The starting design was a 78-residue minibinder against a DUF3263 domain-containing protein from Jatrophihabitans sp.

Target sequence: MEHDHPTDAELITYAGRFYRRPGAREQAVRAELRLSATRFWQLVIAVLDSPGRIAALPQDLWPVVKRLDEERLRRMPKAG

Starting binder: SLTKKEKKAIKKFLRELREMTKYYIKQHKPHLRSLKKARRKSSSGAERRELERKIRQTERRLRKTKRKLRETNAAIAQ

Modelled complex:
């Protein structure tokens, strides 16, 4: 149902937006998208793991996808 | 339907994502080996169980990332 679920573009937009304060993205996501932080990141990751959904995004969001993927690489766990 | 120009742009972008996906896999394999080495050296039951969880998590991430690589290659090919 379109009004009960954020679009992939909305998810990626919020994921890539800069927020100055800790927790501000999660507050905005809860207030505006009506998603918990956990559910929001689960949905974002599902998009990032789907090449077909990525390719269907508006082209101006492709750099955001690339940056989010790069950020995931930087946060790769270290051994020990 | 997509124009020729749009199809070309999509394929170029997917090739960039493919290279990042390959790099992600390449970085996680040594990490997995390090976790398994640490598990073999650990004498603490609690530490071993925590390492086993991390190993399973890393293995799940690798399986998902390898699937993403296959799907990306398929999308580039069409």
């Amino acid at each position: 149902m379109e009004h009960d679920h954020p679009t992939d573009a909305e998810l990626i937009t919020y994921a890539g937006r800069f927020y100055r304060r800790p927790g501000a993205r999660e507050q905005a996501v809860r207030a505006e998208l009506r998603l918990s932080a956990t559910r929001f990141w689960q949905l974002v990751i599902a998009v990032l793991d789907s090449p077909g959904r990525i390719a269907a995004l508006p082209q101006d969001l492709w750099p955001v996808v690339k940056r989010l993927d790069e950020e995931r690489l930087r946060r790769m766990p270290k051994a020990g | 339907s997509l124009t020729k120009k749009e199809k070309k742009a999509i394929k170029k972008f997917l090739r960039e994502l493919r290279e990042m996906t390959k790099y992600y896999i390449k970085q996680h394999k040594p990490h997995l080996r390090s976790l398994k080495k640490a598990r073999r050296k650990s004498s603490s039951g609690a530490e071993r169980r925590e390492l086993e969880r991390k190993i399973r998590q890393t293995e799940r991430r690798l399986r998902k990332t390898k699937r993403k690589l296959r799907e990306t290659n398929a999308a580039i090919a069409q």

Nothing here was measured; all structures and outcomes are predictions.

The binder's first helix ran along the target, from binder I10 and F13 on target W62, past M20 near target D69 and Y23 and Y24 on target L73, to H31 at a target loop containing P77. From the second helix, binder K68, E71 and T72 gathered around target P51. Each round tested substitutions in the incumbent, the best design so far.

## Round 1: H31Y

Binder H31 lay against target P77 and A79 and hydrogen-bonded to the A79 backbone. Per the model, binding after H31Y moved upward. The tyrosine gave up the hydrogen bond and rested on target P77 and K78. Aromatic rings often stack well on proline, which may explain the gain. H31Y was carried forward.

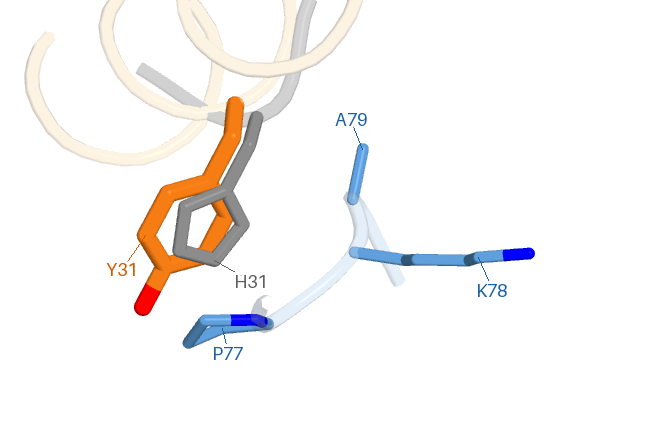
H31Y beside target P77, K78 and A79, with the old side chain gray, the new one orange and target residues blue. Only one of the repeated predictions is pictured each time, with dashes for its possible hydrogen bonds; the discussion ignores those that don't recur across predictions.

## Round 2: L2M

Binder L2 sat in a loop with no consistent target contact. Taken on its own, L2M appeared binding-neutral in the prediction. Methionine found no partner either, and the incumbent stood.

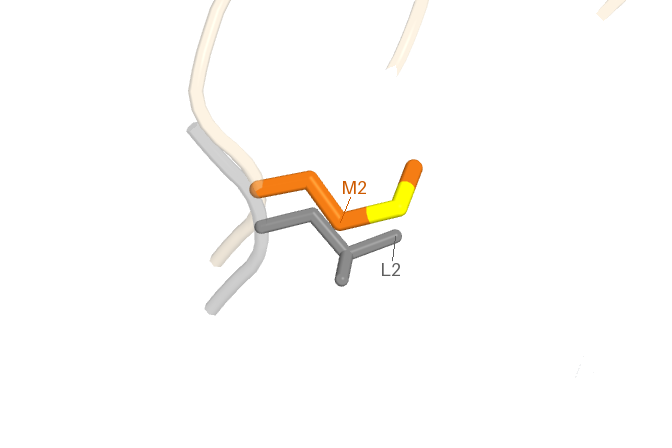
L2M, with no target residue near enough to draw.

## Round 3: E16N

Binder E16, on the first helix, formed a salt bridge with target K66. When introduced into this binder, E16N severely impaired predicted binding. The variant could not be placed reliably on the target and was dropped. Asparagine lacks the negative charge and is a poorer helix former, and both probably mattered.

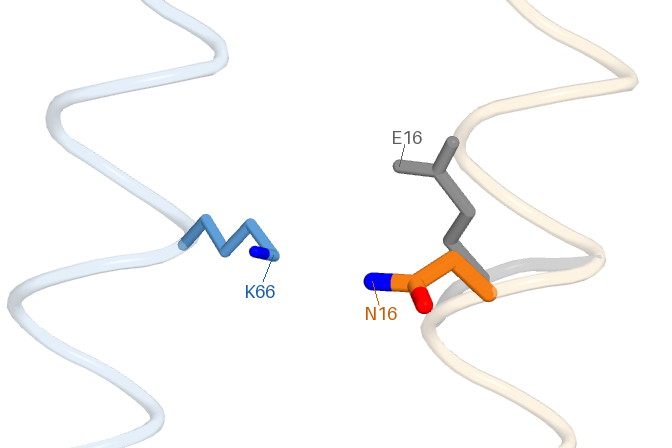
E16N beside target K66.

## Round 4: Q27R

Binder Q27, further along that helix, touched target M76. With Q27R, the complex was expected to be less stable. Arginine kept the contact and added a hydrogen bond to the M76 backbone, so the contacts do not explain the loss. Q27 stayed.

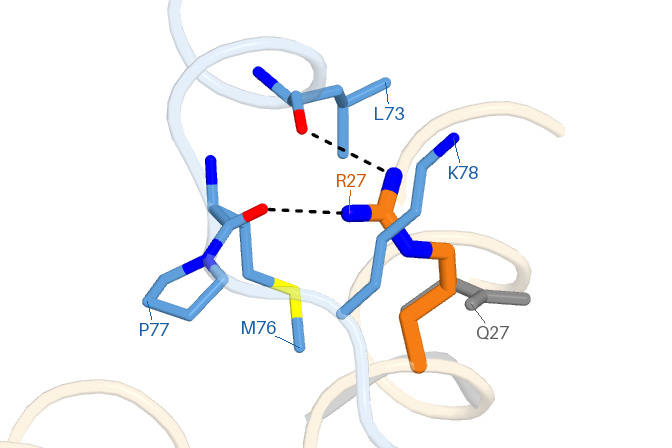
Q27R with target L73, M76, P77 and K78.

## Round 5: E16D

This substitution shortened binder E16, the partner of target K66, while preserving its charge. Modelled binding after E16D moved downward relative to the incumbent. Aspartate still formed the salt bridge and also lay against K66. The loss was milder than with asparagine, suggesting that charge matters and that glutamate's reach or helix preference adds something more. E16 was retained.

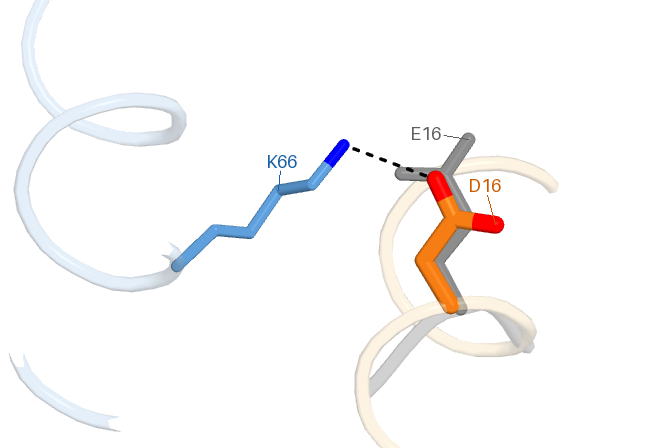
E16D beside target K66.

## Round 6: S34H

In the incumbent, binder S34 on the first helix only grazed target A79. By itself, S34H appeared neutral for predicted binding. Histidine made equally faint contact, as might happen at the rim of an interface, and was not kept.

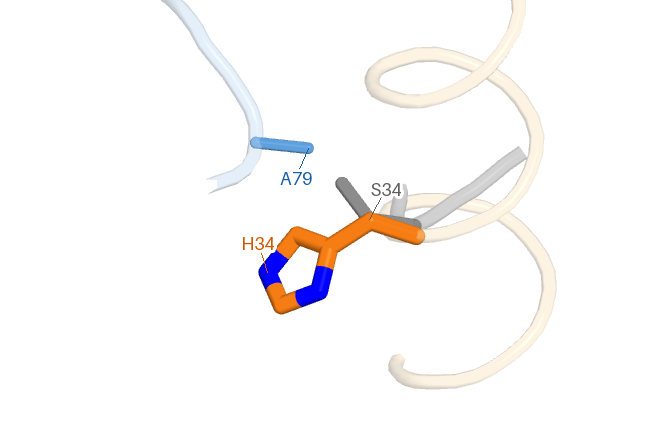
S34H near target A79.

## Round 7: R61V+K68I

On the second helix, binder R61 just brushed target P77. Binder K68 hydrogen-bonded to the backbone of target L48, leaned on target D49 and P51, and formed a salt bridge with target D69, although it lay near the like charge of target R72. Introduced together, R61V+K68I greatly impaired computed binding. No dependable binding arrangement emerged, and the pair was discarded. Isoleucine cannot make lysine's polar interactions, which makes K68I the likelier cause, but neither substitution was tested alone.

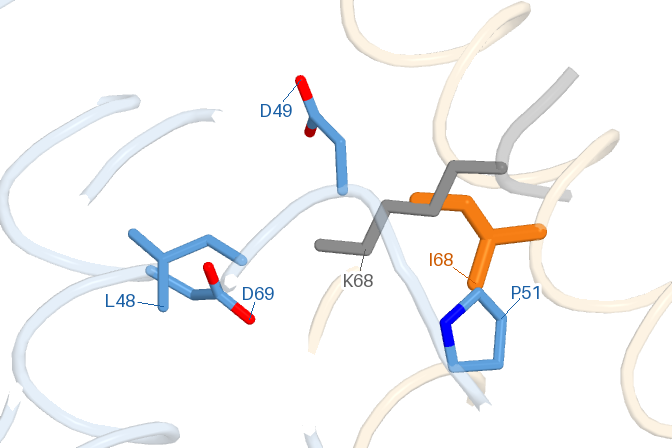
K68I with target L48, D49, P51 and D69.

## Round 8: I10L+F13R

Binder I10 touched target W62, while binder F13 nestled among target I54, W62 and V65. Once the binder acquired I10L+F13R, the complex was predicted to be far less stable. Its placement became uncertain, and the incumbent stood. Putting a charged arginine into a hydrophobic patch is a plausible cause, though the share due to I10L is unknown.

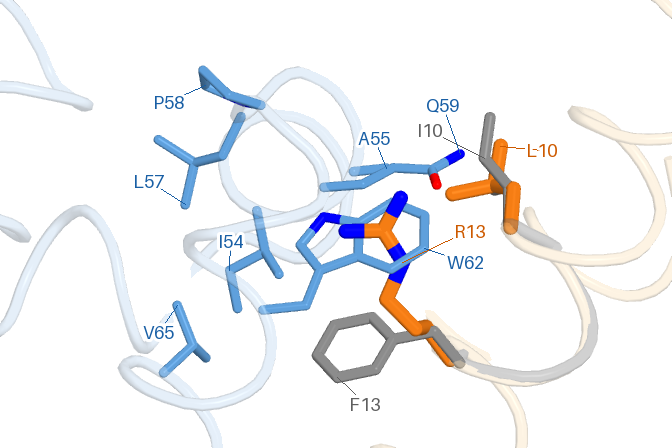
I10L+F13R laid onto the incumbent's pose, with target residues including I54, W62 and V65.

## Round 9: A75L

Binder A75, late in the second helix, had no regular contact with the target. According to the model, binding rose after A75L. Leucine reached target P51, probably covering nonpolar surface that alanine was too short to meet. This variant became the incumbent.

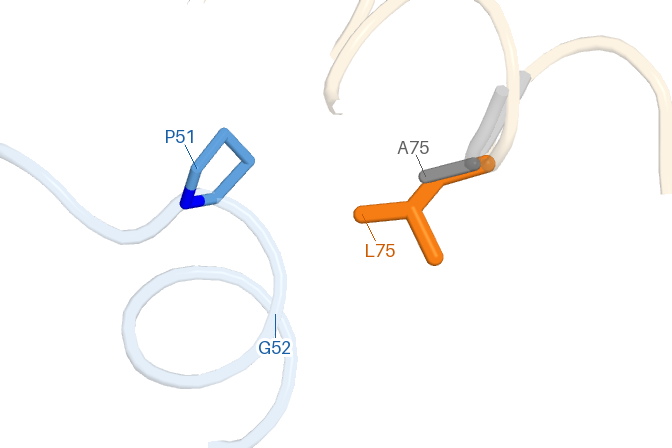
A75L with target P51 and G52.

## Round 10: Y23F

Binder Y23 rested on target L73. Taken alone, Y23F appeared to leave modelled binding about the same. Phenylalanine held the same contact, suggesting that the hydroxyl contributed little. Elsewhere, binder K68 no longer sat close to target R72, without evident benefit. Y23 remained.

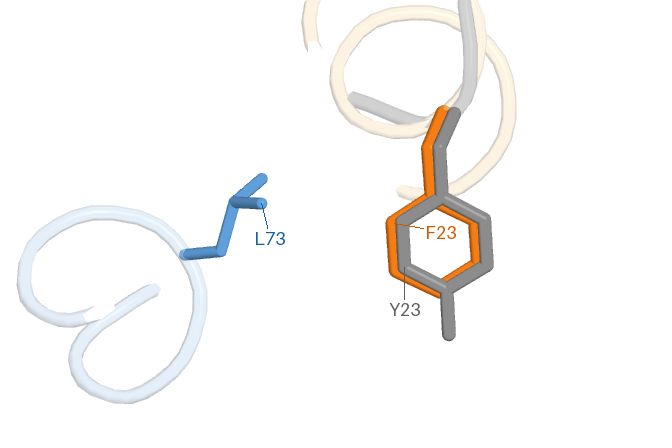
Y23F beside target L73.

## Round 11: L17I

Binder L17, on the first helix, contacted target P51 and I54 in the incumbent. When introduced, L17I improved predicted binding. Isoleucine kept only target I54, while binder A9 gained contact with target W62. The branch near the backbone may have adjusted how the helix sat, although the contacts give no firm explanation. L17I was carried forward.

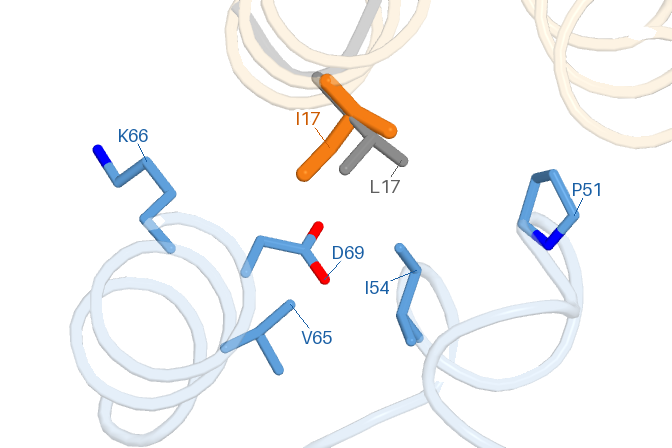
L17I with target P51, I54, V65, K66 and D69.

## Round 12: M20I

Binder M20 lay across target K66, D69 and E70. With M20I, the complex was expected to be about as stable as before. Isoleucine touched the same residues, so either side chain could apparently cover the carbon portions of these charged neighbors. The incumbent was unchanged.

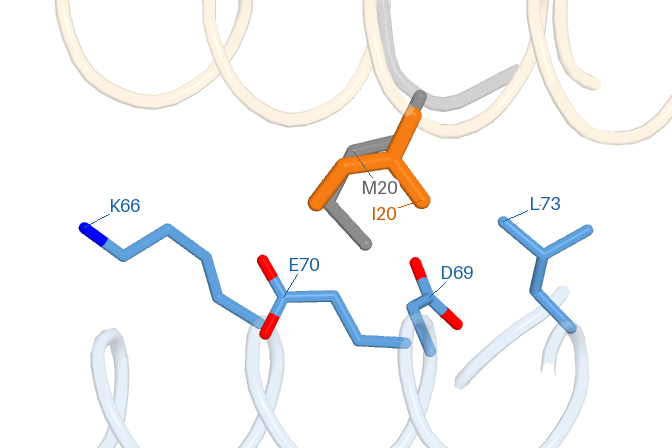
M20I with target K66, D69, E70 and L73.

## Round 13: M20I+Y24M

Binder M20 still contacted target K66, D69 and E70, and binder Y24, a helical turn away, touched target L73 and M76. Per the model, binding after M20I+Y24M moved upward. Binder I20 now met target D69, E70 and L73, and binder M24 met target D69, L73 and M76. Meanwhile, binder A9, F13 and Q27 lost contact with target W62, K66 and M76, respectively.

Since M20I alone had been neutral, the gain seems to have required Y24M, either by itself or in cooperation with I20. Flexible methionine may fit around target L73 better than a rigid ring. Both substitutions entered the incumbent.

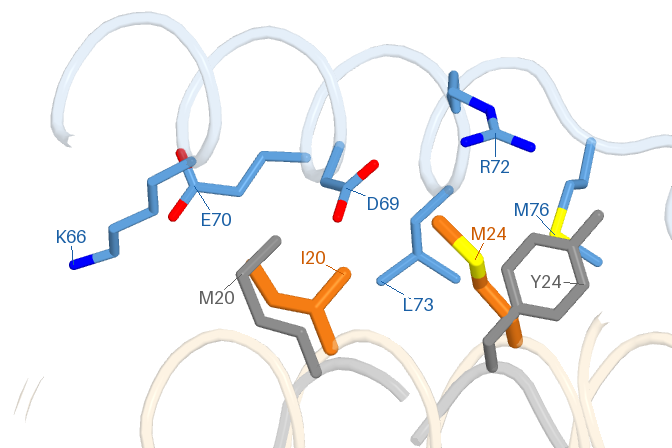
M20I+Y24M with target residues including D69, E70, L73 and M76.

## Round 14: I10M

Binder I10 sat against target W62. On its own, I10M appeared binding-neutral in the model. Methionine kept that contact and also reached target A55, a reminder that an added contact need not bring a gain. I10 stayed.

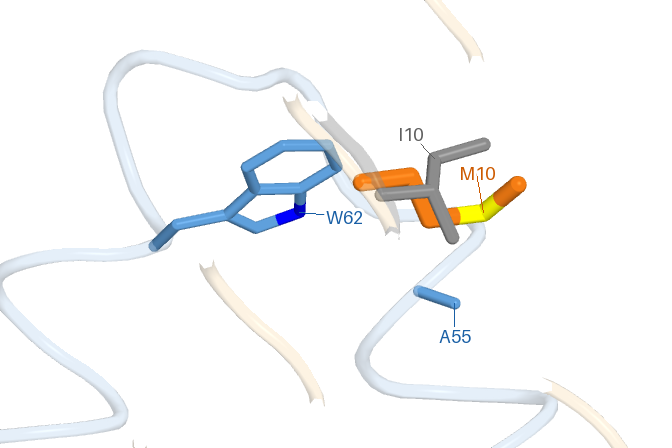
I10M with target A55 and W62.

## Round 15: K64Y

Binder K64, on the second helix, made only glancing contact with target D49. Placed in this binder, K64Y had no clear effect on predicted binding. Tyrosine remained just as marginal, which probably explains the result, and was not adopted.

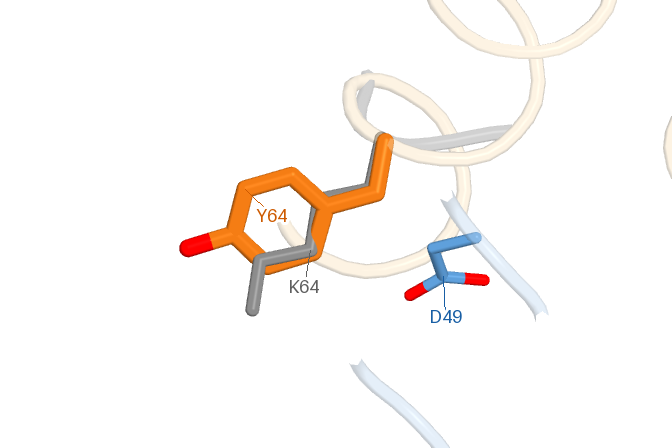
K64Y near target D49.

## Round 16: L75V

Binder L75 rested on target P51. With L75V, the modelled complex was about as stable as before. Valine scarcely reached P51, while binder A9 regained target W62 and binder I17 traded target I54 for K66. These shifts may have compensated, or close packing on P51 may not be the whole reason leucine beat alanine. L75 was retained.

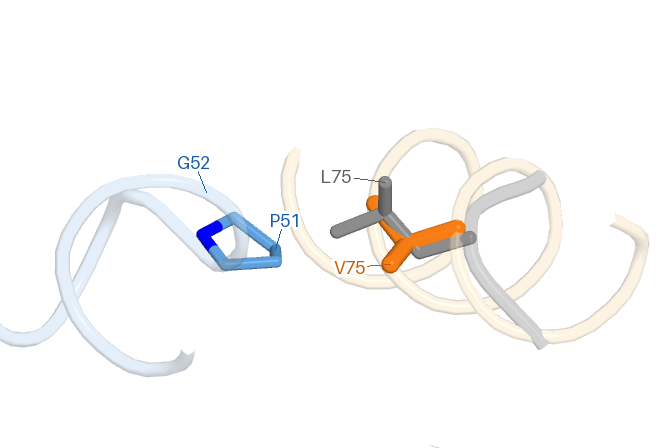
L75V with target P51 and G52.

## Round 17: F13W+I20K

Binder F13 occupied the patch formed by target I54, W62 and V65, and binder I20 touched target D69, E70 and L73. Computed binding after F13W+I20K fell sharply. The binder adopted a different pose, with W13 against target V65, K66 and D69 and hydrogen-bonded to D69. Binder K20 made no lasting contact, despite the acidic residues its predecessor had touched. Tryptophan may have been too bulky, or lysine a poor replacement for nonpolar packing; the effects cannot be separated. Neither was kept.

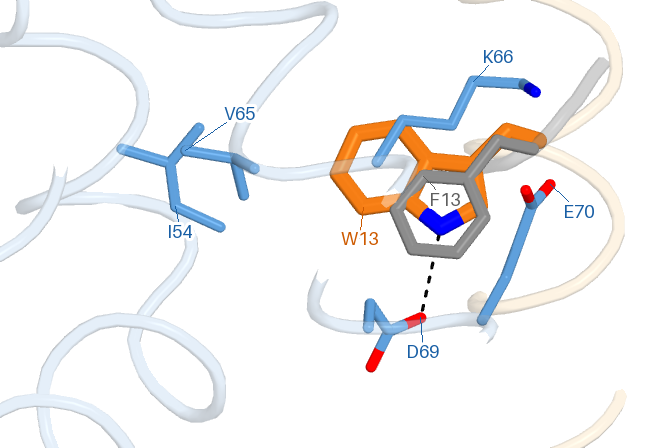
F13W with the incumbent laid onto the variant's pose, showing target I54, V65, K66, D69 and E70.

## The resulting design and what the target favors

The best design overall came from round 13 and carried L17I+M20I+Y24M+H31Y+A75L. Its predicted binding was far better than that of the start, and its interface was modelled with confidence.

Final binder: SLTKKEKKAIKKFLREIREITKYMIKQHKPYLRSLKKARRKSSSGAERRELERKIRQTERRLRKTKRKLRETNALIAQ

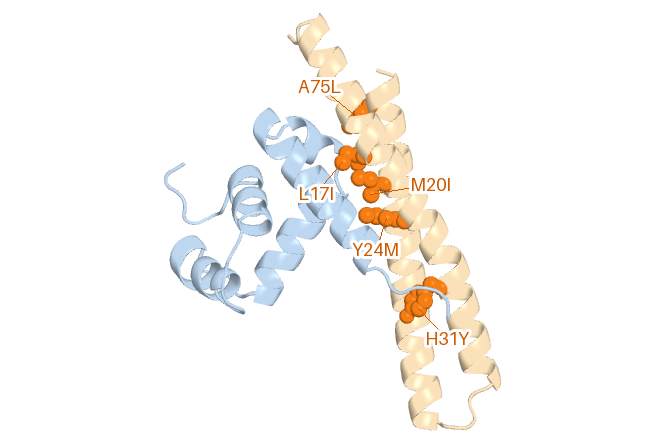
The final complex, with the target pale blue, the binder pale orange and side chains that differ from the start as orange spheres.

The predictions favor a largely nonpolar stripe along the binder's first helix. It begins with I10, F13 and I17 over the target's I54, W62 and V65 patch, continues with I20 and M24 together around target L73, and ends with Y31 on target P77 and K78. Either tyrosine or phenylalanine serves at binder position 23. On the second helix, position 75 prefers leucine or valine to alanine near target P51.

They also favor keeping glutamate at binder position 16, opposite target K66, and probably lysine at 68, opposite target D69. Substitutions at the peripheral binder positions 2, 34 and 64 made little difference. The changes to avoid are shortening or neutralizing binder E16 and placing arginine at 27. On the weaker evidence of paired substitutions, the predictions also disfavor a charged or bulkier residue at binder position 13, lysine at 20 and a nonpolar replacement at 68.